# Substitutions in a minibinder against a PPM-type phosphatase domain

The target was a PPM-type phosphatase domain-containing protein from the PVC group.

Target sequence: MKLLSFGYTDVGFVRESNEDSFLVSDEKGIYAVADGLGGLPHGSLASRMAVQFFDAMIANADVCHTESELENVVKGIHRFLIENGEKVAGEDGIGTTLTVLRSAGDKVLMGHVGDSAAFVLNGNGLQKLSKDHTLEQEILDKLKPGESIEEQDLPEYYHHTLTRCLGQNTDFSVDLCEHSLSVGDRLLICSDGITNMIETEELEKLCLASDDPKVCAMGIVDMANQYGGVDNSTAVCVFAT

Starting binder: KKRFKAWTPDGTEYEFEIDEDDSDEEIFEKLFPLFLVFIEDLNKKNPKYFPTVEDWDEFLDKYLEEIE

The two are predicted to dock like this:
């Protein structure tokens, strides 16, 4: 099984700077998206540090093949961002989301903190592997059978208020999962500039638009911009060939 | 400008400059890529090694030197 990938990012039409970062490495079988928090110069620093440090900690294709190992890598990045964020930004620190994929043979591992997203596309369609770490998602998780999120009448800020991120001094856990891959499957990691603008059904069509992951990644970001470009938008497409 | 030398545990050397007007953030941005090279060298020898802030401090203390 061979992976072919492409990452694309754009500042959009509203924001002054791009605080998203991404990583693609077919040689190592690692992929990531990070969305820097705070809207300050430090958000771009936080997201770049997260993906660059992830790349450095995975020396080659033979390293980090278990959920426990991936969790340790993400937690190590977290601790590094806490302590160095305080040195650079003082008491406020720095912060970022991080969603990573680690390919190992016919499997992929996900490590996830924040509200970026990971998906798999297979015979069952486009399926979200990640769960957003937001106030809204905490309410969704507590709903009883028959209840709906619309009935909760939540304030708008619940949708985008993070309950977990890297670089802030709080106890948290890394969401981890393992998913089987077959030839012909596709993976997507994206920042919330994509998922806030594009519904899953349309996102699935965009992920299938070409056999070239470059065309798909750029098309996804271009569509988010066509719908308003209100946030930074980043997509990483990974095709199992 | 001040000139610096950094090196990895295997002895590979890198030279760089810090401007007198650089902020702490700007200095960090110059050093972090070099720290990543240092970490990659450590990971080649010990693939399951997970670096810490102590490794950052050791890098600054023992693998970085101002030069004339």
């Amino acid at each position: 099984m061979k992976l072919l990938s492409f990452g694309y990012t754009d500042v959009g039409f509203v924001r002054e700077s791009n605080e998203d970062s991404f990583l693609v490495s077919d040689e190592k079988g690692i992929y990531a998206v990070a969305d820097g928090l705070g809207g300050l110069p430090h958000g771009s620093l936080a997201s770049r540090m997260a993906v660059q440090f992830f790349d450095a900690m995975i020396a080659n294709a033979d390293v980090c093949h278990t959920e426990s190992e991936l969790e340790n890598v993400v937690k190590g990045i977290h601790r590094f961002l806490i302590e160095n964020g305080e040195k650079v930004a003082g008491e406020d620190g720095i912060g970022t989301t991080l969603t990573v994929l680690r390919s190992a043979g016919d499997k992929v591992l996900m490590g996830h903190v924040g509200d970026s997203a990971a998906f798999v596309l297979n015979g069952n369609g486009l399926q979200k592997l990640s769960k957003d770490h937001t106030l809204e998602q905490e309410i969704l998780d507590k709903l009883k059978p028959g209840e709906s999120i619309e009935e909760q009448d939540l304030p708008e800020y619940y949708h985008h208020t993070l309950t977990r991120c890297l670089g802030q001094n709080t106890d948290f856990s890394v969401d981890l999962c393992e998913h089987s891959l077959s030839v012909g499957d596709r993976l997507l990691i994206c920042s919330d500039g994509i998922t806030n603008m594009i519904e899953t059904e349309e996102l699935e069509k965009l992920c299938l638009a070409s056999d070239d992951p470059k065309v798909c990644a750029m098309g996804i970001v271009d569509m988010a911009n066509q719908y308003g470009g209100v946030d930074n938008s980043t997509a990483v497409c990974v095709f199992a060939t | 400008k001040k000139r610096f030398k950094a090196w990895t545990p295997d002895g590979t050397e890198y030279e760089f400059e810090i401007d007198e007007d650089d902020s702490d953030e700007e200095i960090f941005e110059k050093l972090f890529p070099l720290f990543l090279v240092f970490i990659e060298d450590l990971n080649k020898k010990n693939p399951k090694y997970f670096p810490t802030v102590e490794d950052w401090d050791e890098f600054l203390d023992k693998y970085l030197e101002e030069i004339e």

The structures and binding changes below were predicted computationally for each variant, not measured.

## Round 1: F32M and E40A

F32M with E40A vs. the running best, the starting design: weaker predicted binding. In the binder's first helix, an aromatic ring became a flexible thioether and an acid shrank to a methyl group. Neither design could be placed reliably on the target, so contacts offered no explanation.

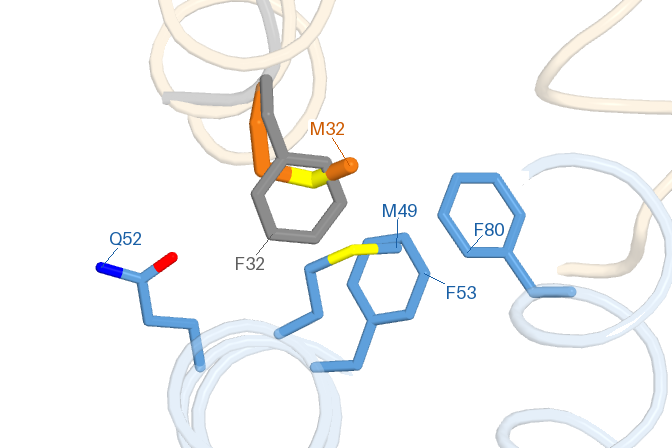
F32M near target Met49, Gln52, Phe53 and Phe80, with the old side chain gray, the new one orange and target residues blue. Dashes in these pictures mark polar contacts in a single prediction; some don't hold up in repeat predictions, and the text doesn't count them.

## Round 2: E25Y and F32V

Applied to the starting binder, E25Y and F32V were predicted to be detrimental to binding. The first helix gained a ring at position 25 and lost one at 32. Valine is a poor helix former, which may have mattered, but the binding mode remained uncertain.

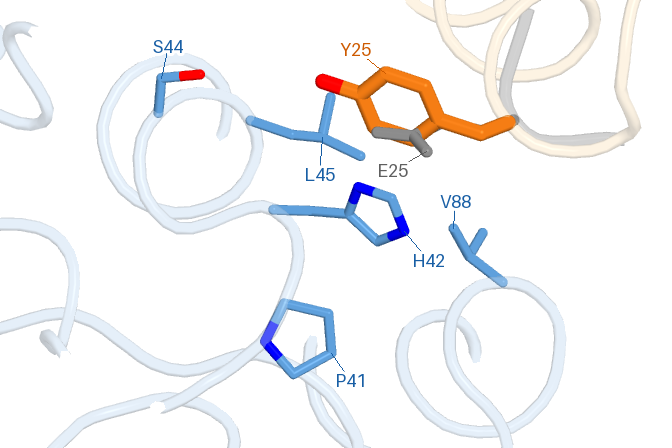
E25Y near target Pro41, His42, Ser44, Leu45 and Val88.

## Round 3: E29L and P47F

Modelled binding after E29L and P47F was worse than that of the running best. Large hydrophobic side chains replaced an acid in the binder's first helix and a proline in the following loop, without producing a well-defined complex.

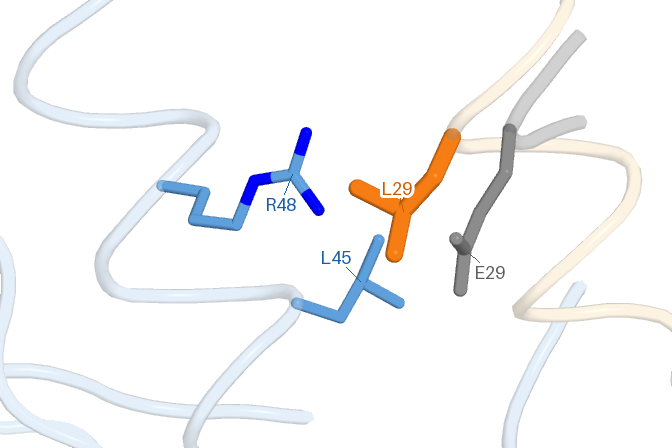
E29L beside target Leu45 and Arg48.

## Round 4: I39W

Next came I39W. Relative to the running best, predicted affinity was lowered. A bulky indole replaced a branched side chain in the binder's first helix, but there was no trustworthy pose to interpret. The starting design stayed in place.

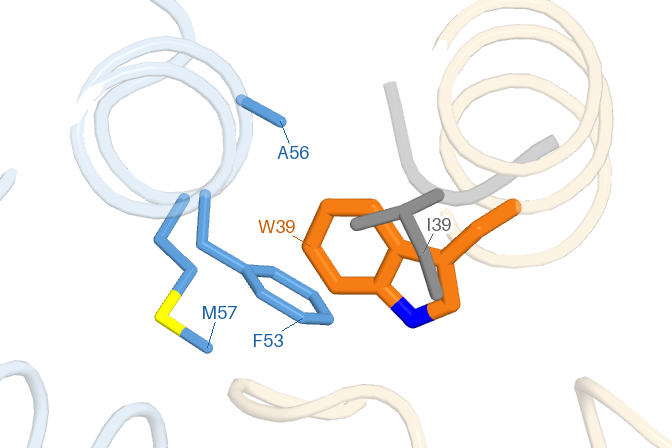
I39W near target Phe53, Ala56 and Met57.

## Round 5: E40D and N43R

All told, the E40D and N43R variant was predicted to bind more strongly, and it became the running best. The binder now had a credible pose. In its first helix, Arg43 lay against target Met57 and hydrogen-bonded to that residue's backbone, while Asp40 made no consistent contact.

Arginine's long stem can pack while its tip donates hydrogen bonds. That made it the likelier contributor, though neither substitution was tried alone.

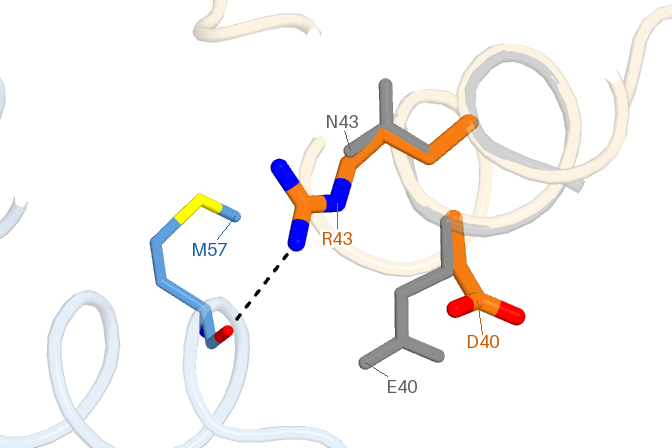
N43R and E40D with target Met57, the old binder superimposed on the new pose.

## Round 6: F50I

F50I vs. the running best: much stronger predicted binding, so it was carried forward. In the binder's loop, Phe50 had touched target Phe53, Met57, Val73, Gly76 and Ile77. The smaller Ile50 sat against target Met57 and Val63, and the pose shifted.

Binder Asp24 now reached target Val88, binder Glu25 formed a salt bridge with target Arg48, and binder Phe28 exchanged target Asn84 for Phe80. Binder Phe32 lost target Met49 and Phe80. A compact loop residue probably let the first helix settle more favorably, even though that residue itself touched less of the target.

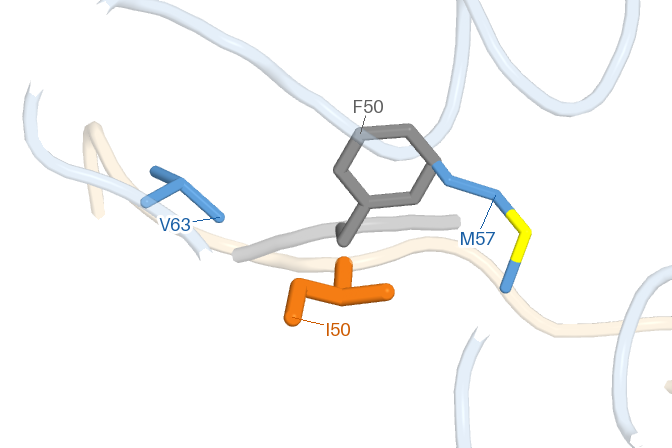
F50I with target Met57 and Val63, the old binder superimposed on the new pose.

## Round 7: Y49A and D57E

Together, Y49A and D57E were predicted to be highly detrimental and were dropped. Binder loop position 49 only grazed target Met57 either way. In the second helix, Asp57 had formed a salt bridge with target Lys87. Glu57 lost it while staying near the like-charged target Glu83, and binder Glu25 came away from target Leu45.

The longer acid may have kept the repulsion without the attraction, although removing the tyrosine could also have loosened the loop.

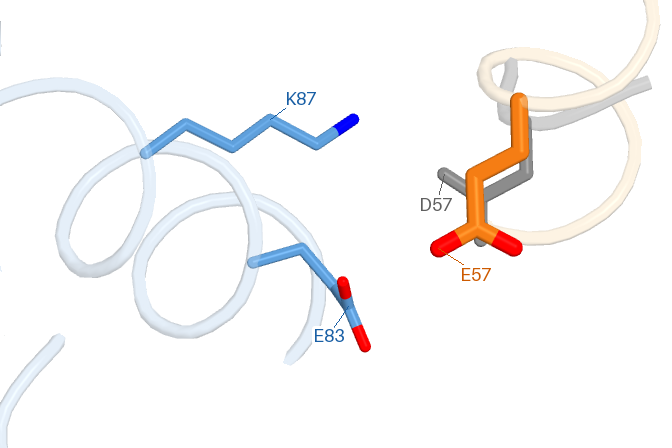
D57E with target Glu83 and Lys87.

## Round 8: L36M and E54K

Computed binding after L36M and E54K was worse than that of the running best, which was retained. Binder Met36 rested on target Ala56 as leucine had, but Lys54 in the second helix lost the glutamate's salt bridge to target Arg79. Binder Phe28 also moved from target Phe80 to Phe53. Putting a positive charge near an arginine was a plausible cause, though it was not isolated.

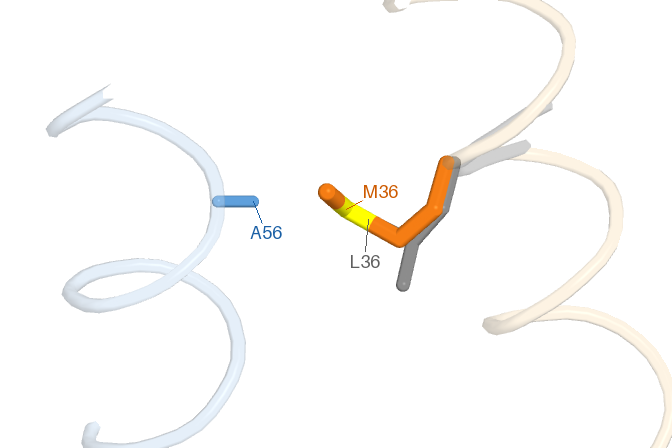
L36M beside target Ala56.

## Round 9: E25M and R43Y

E25M was then paired with R43Y. Predicted affinity fell sharply, and neither was kept. Binder Glu25 had hydrogen-bonded to target Ser44, touched Leu45 and paired with Arg48, whereas Met25 offered only packing, against target His42, Leu45 and Val88. Binder Tyr43 preserved arginine's hydrogen bonds to the backbone of target Ala56 and Met57.

Among other rearrangements, binder Phe32 and Leu36 both left target Ala56, and Phe32 gained target Phe80. Losing the polar group at position 25 may have unseated the helix, but the tyrosine could not be ruled out.

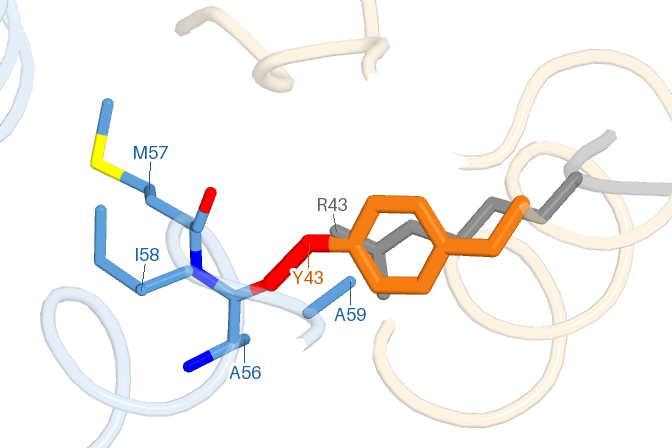
R43Y with target Ala56, Met57, Ile58 and Ala59.

## Round 10: F32M and L36P

Overall, the F32M and L36P variant was expected to bind far more weakly and was set aside. Binder Phe32 had covered target Gln52, Phe53 and Ala56, while Met32 reached Gln52 and Phe80. Binder Pro36 scarcely met target Ala56. Binder Ile50 also lost target Val63, and binder Val53 lost target Arg79.

Proline lacks the backbone NH that a helix needs for hydrogen bonding, so distortion may have compounded the loss of the ring.

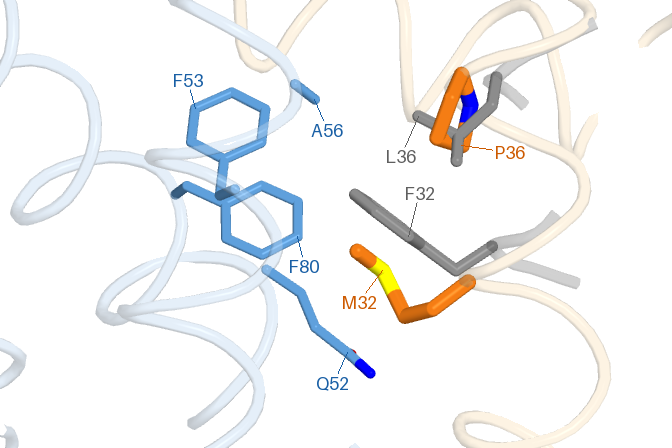
F32M and L36P with target Gln52, Phe53, Ala56 and Phe80.

## Round 11: I27V

I27V vs. the running best: about equivalent in predicted binding. Neither side chain at this first-helix position engaged the target consistently, which probably explained why losing one carbon mattered so little. The binder kept Ile27.

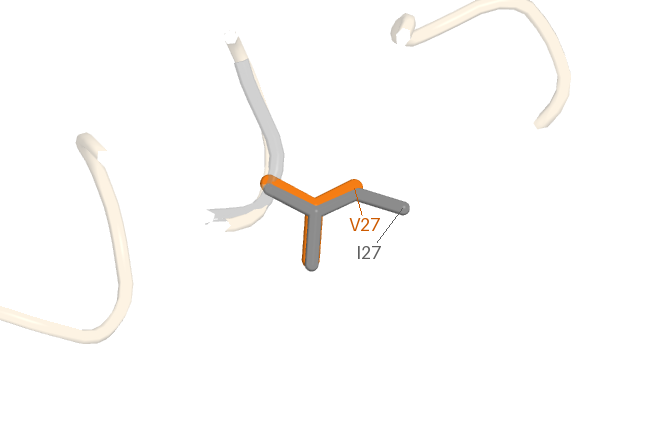
I27V, with no target residue near enough to draw.

## Round 12: F32Y

On its own, F32Y was predicted to be very damaging to binding, so the binder kept Phe32. That ring had nestled against target Gln52, Phe53 and Ala56, and with one added hydroxyl the complex could no longer be placed reliably. The site may have lacked either the room or a hydrogen-bond partner for a polar tip.

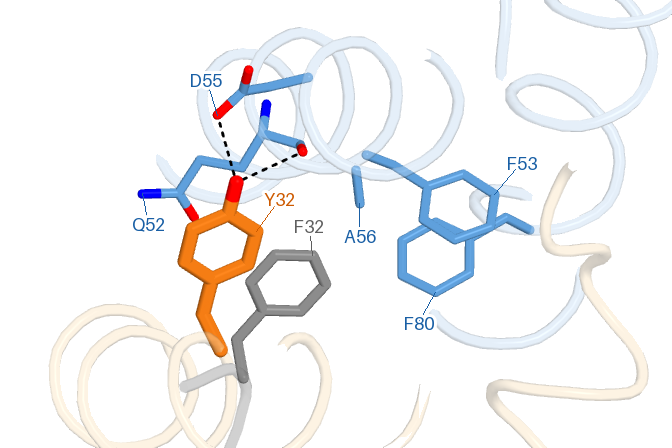
F32Y near target Gln52, Phe53, Asp55, Ala56 and Phe80.

## Round 13: D24I and V53R

Modelled binding after D24I and V53R was far worse than that of the running best, and both were discarded. Binder Asp24 had touched target Val88, while binder Val53 had fitted against target Arg79, Phe80 and Glu83. The variant had no dependable pose. Crowding and repulsion between the new arginine and target Arg79 were possible causes, but the two substitutions could not be separated.

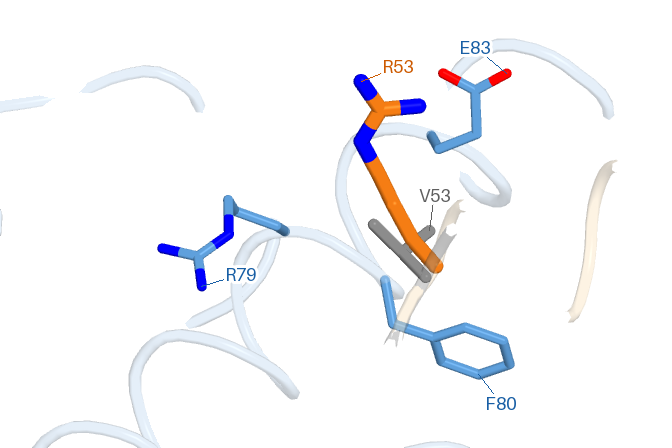
V53R near target Arg79, Phe80 and Glu83.

## Round 14: E25Q and F28H

This round combined E25Q and F28H. Computed affinity was greatly lowered, leaving the running best unchanged. Binder Gln25 kept the hydrogen bond to target Ser44 but lost the salt bridge to Arg48. Binder His28 still touched target Leu45 and Met49, but gave up Phe80 and hydrogen-bonded to Gln52.

Farther away, binder Arg43 lost its bond to target Met57, and binder Trp56 its packing on target Asn84. The smaller, more polar histidine may have suited its hydrophobic neighbors poorly, though it was not tried alone.

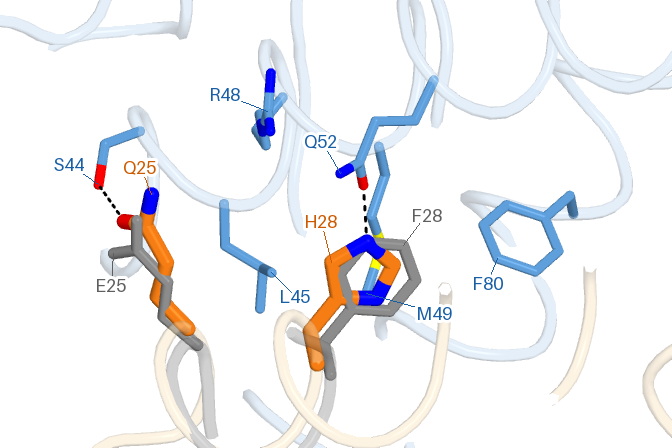
F28H and E25Q with target Ser44, Leu45, Arg48, Met49, Gln52 and Phe80.

## Round 15: T52Y

All told, the T52Y variant was predicted to bind much more weakly and was not kept. Threonine and tyrosine at this binder loop position both merely brushed target Phe53, so the contacts did not explain the drop.

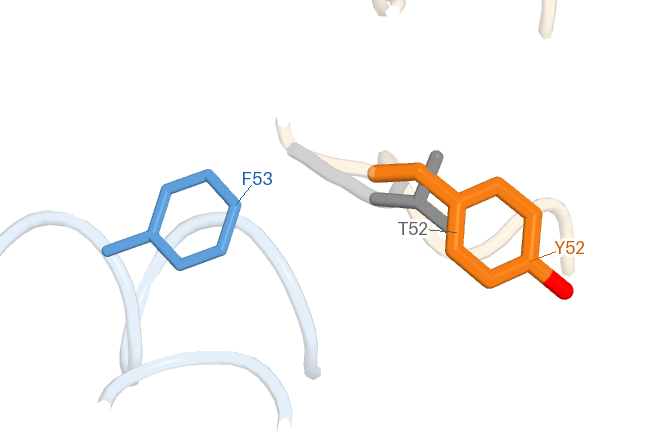
T52Y beside target Phe53.

## Round 16: E29Y and F32T

E29Y with F32T vs. the running best: far weaker predicted binding, so both were dropped. The binder lost the acid that had paired with target Arg48 and the ring that had covered target Gln52, Phe53 and Ala56. No convincing pose remained, and either loss could have been responsible.

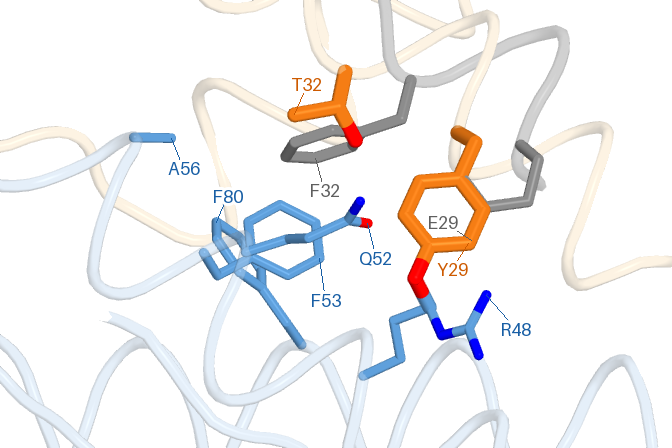
E29Y and F32T near target Arg48, Gln52, Phe53, Ala56 and Phe80.

## Round 17: D24L and K48N

Applied to the running best, D24L and K48N were predicted to be beneficial, and both were carried forward. Binder Leu24 kept aspartate's contact with target Val88 and added His42. In the binder's loop, Asn48 stayed against target Val63 and gained a hydrogen bond to target Asn60.

Binder Glu25 gained packing on target Ser44 but lost its salt bridge to Arg48, suggesting that this bridge was dispensable. The nonpolar leucine, the new hydrogen bond or both may have supplied the gain.

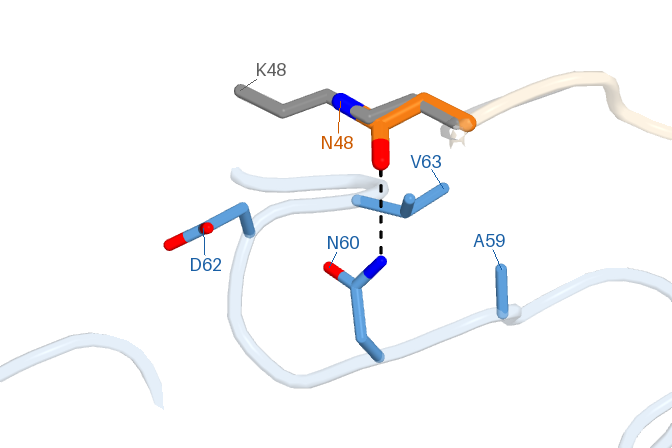
K48N with target Ala59, Asn60, Asp62 and Val63.

## The overall best design

The best design carried D24L, E40D, N43R, K48N and F50I. It had a confidently modelled interface and was predicted to bind far better than the start.

Final binder: KKRFKAWTPDGTEYEFEIDEDDSLEEIFEKLFPLFLVFIDDLRKKNPNYIPTVEDWDEFLDKYLEEIE

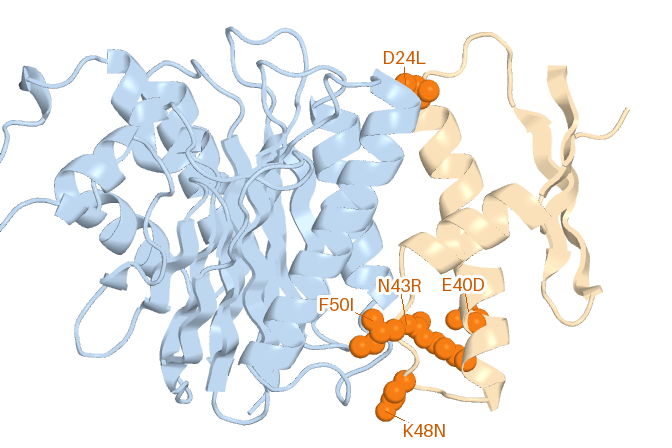
The final complex, with the target pale blue, the binder pale orange and side chains that differ from the start as orange spheres.

## What this target wanted from a binder

The predictions favored a hydrophobic face on the binder's first helix: Leu24 against target His42 and Val88, Phe28 against target Leu45 and Met49, and Phe32, Phe35 and Leu36 over target Phe53 and Ala56. In the binder's loop they preferred compact Ile50 to phenylalanine, against target Met57 and Val63. From the second helix, binder Val53 and Trp56 covered target Phe80.

The favored design also matched polar partners. Binder Glu25 hydrogen-bonded to target Ser44, binder Arg43 to the backbone of target Ala56, and binder Asn48 to target Asn60. The binder's Glu29 and Asp57 paired with target Arg48 and Lys87, respectively.

The clearest things to avoid were tyrosines at binder positions 32 and 52, each predicted to be very costly alone. Every other replacement of Phe32 also lost, though always alongside a second substitution. With that same caveat, the predictions disfavored histidine at binder position 28, proline at 36, positive charges at 53 or 54 near target Arg79, and a longer acid at 57.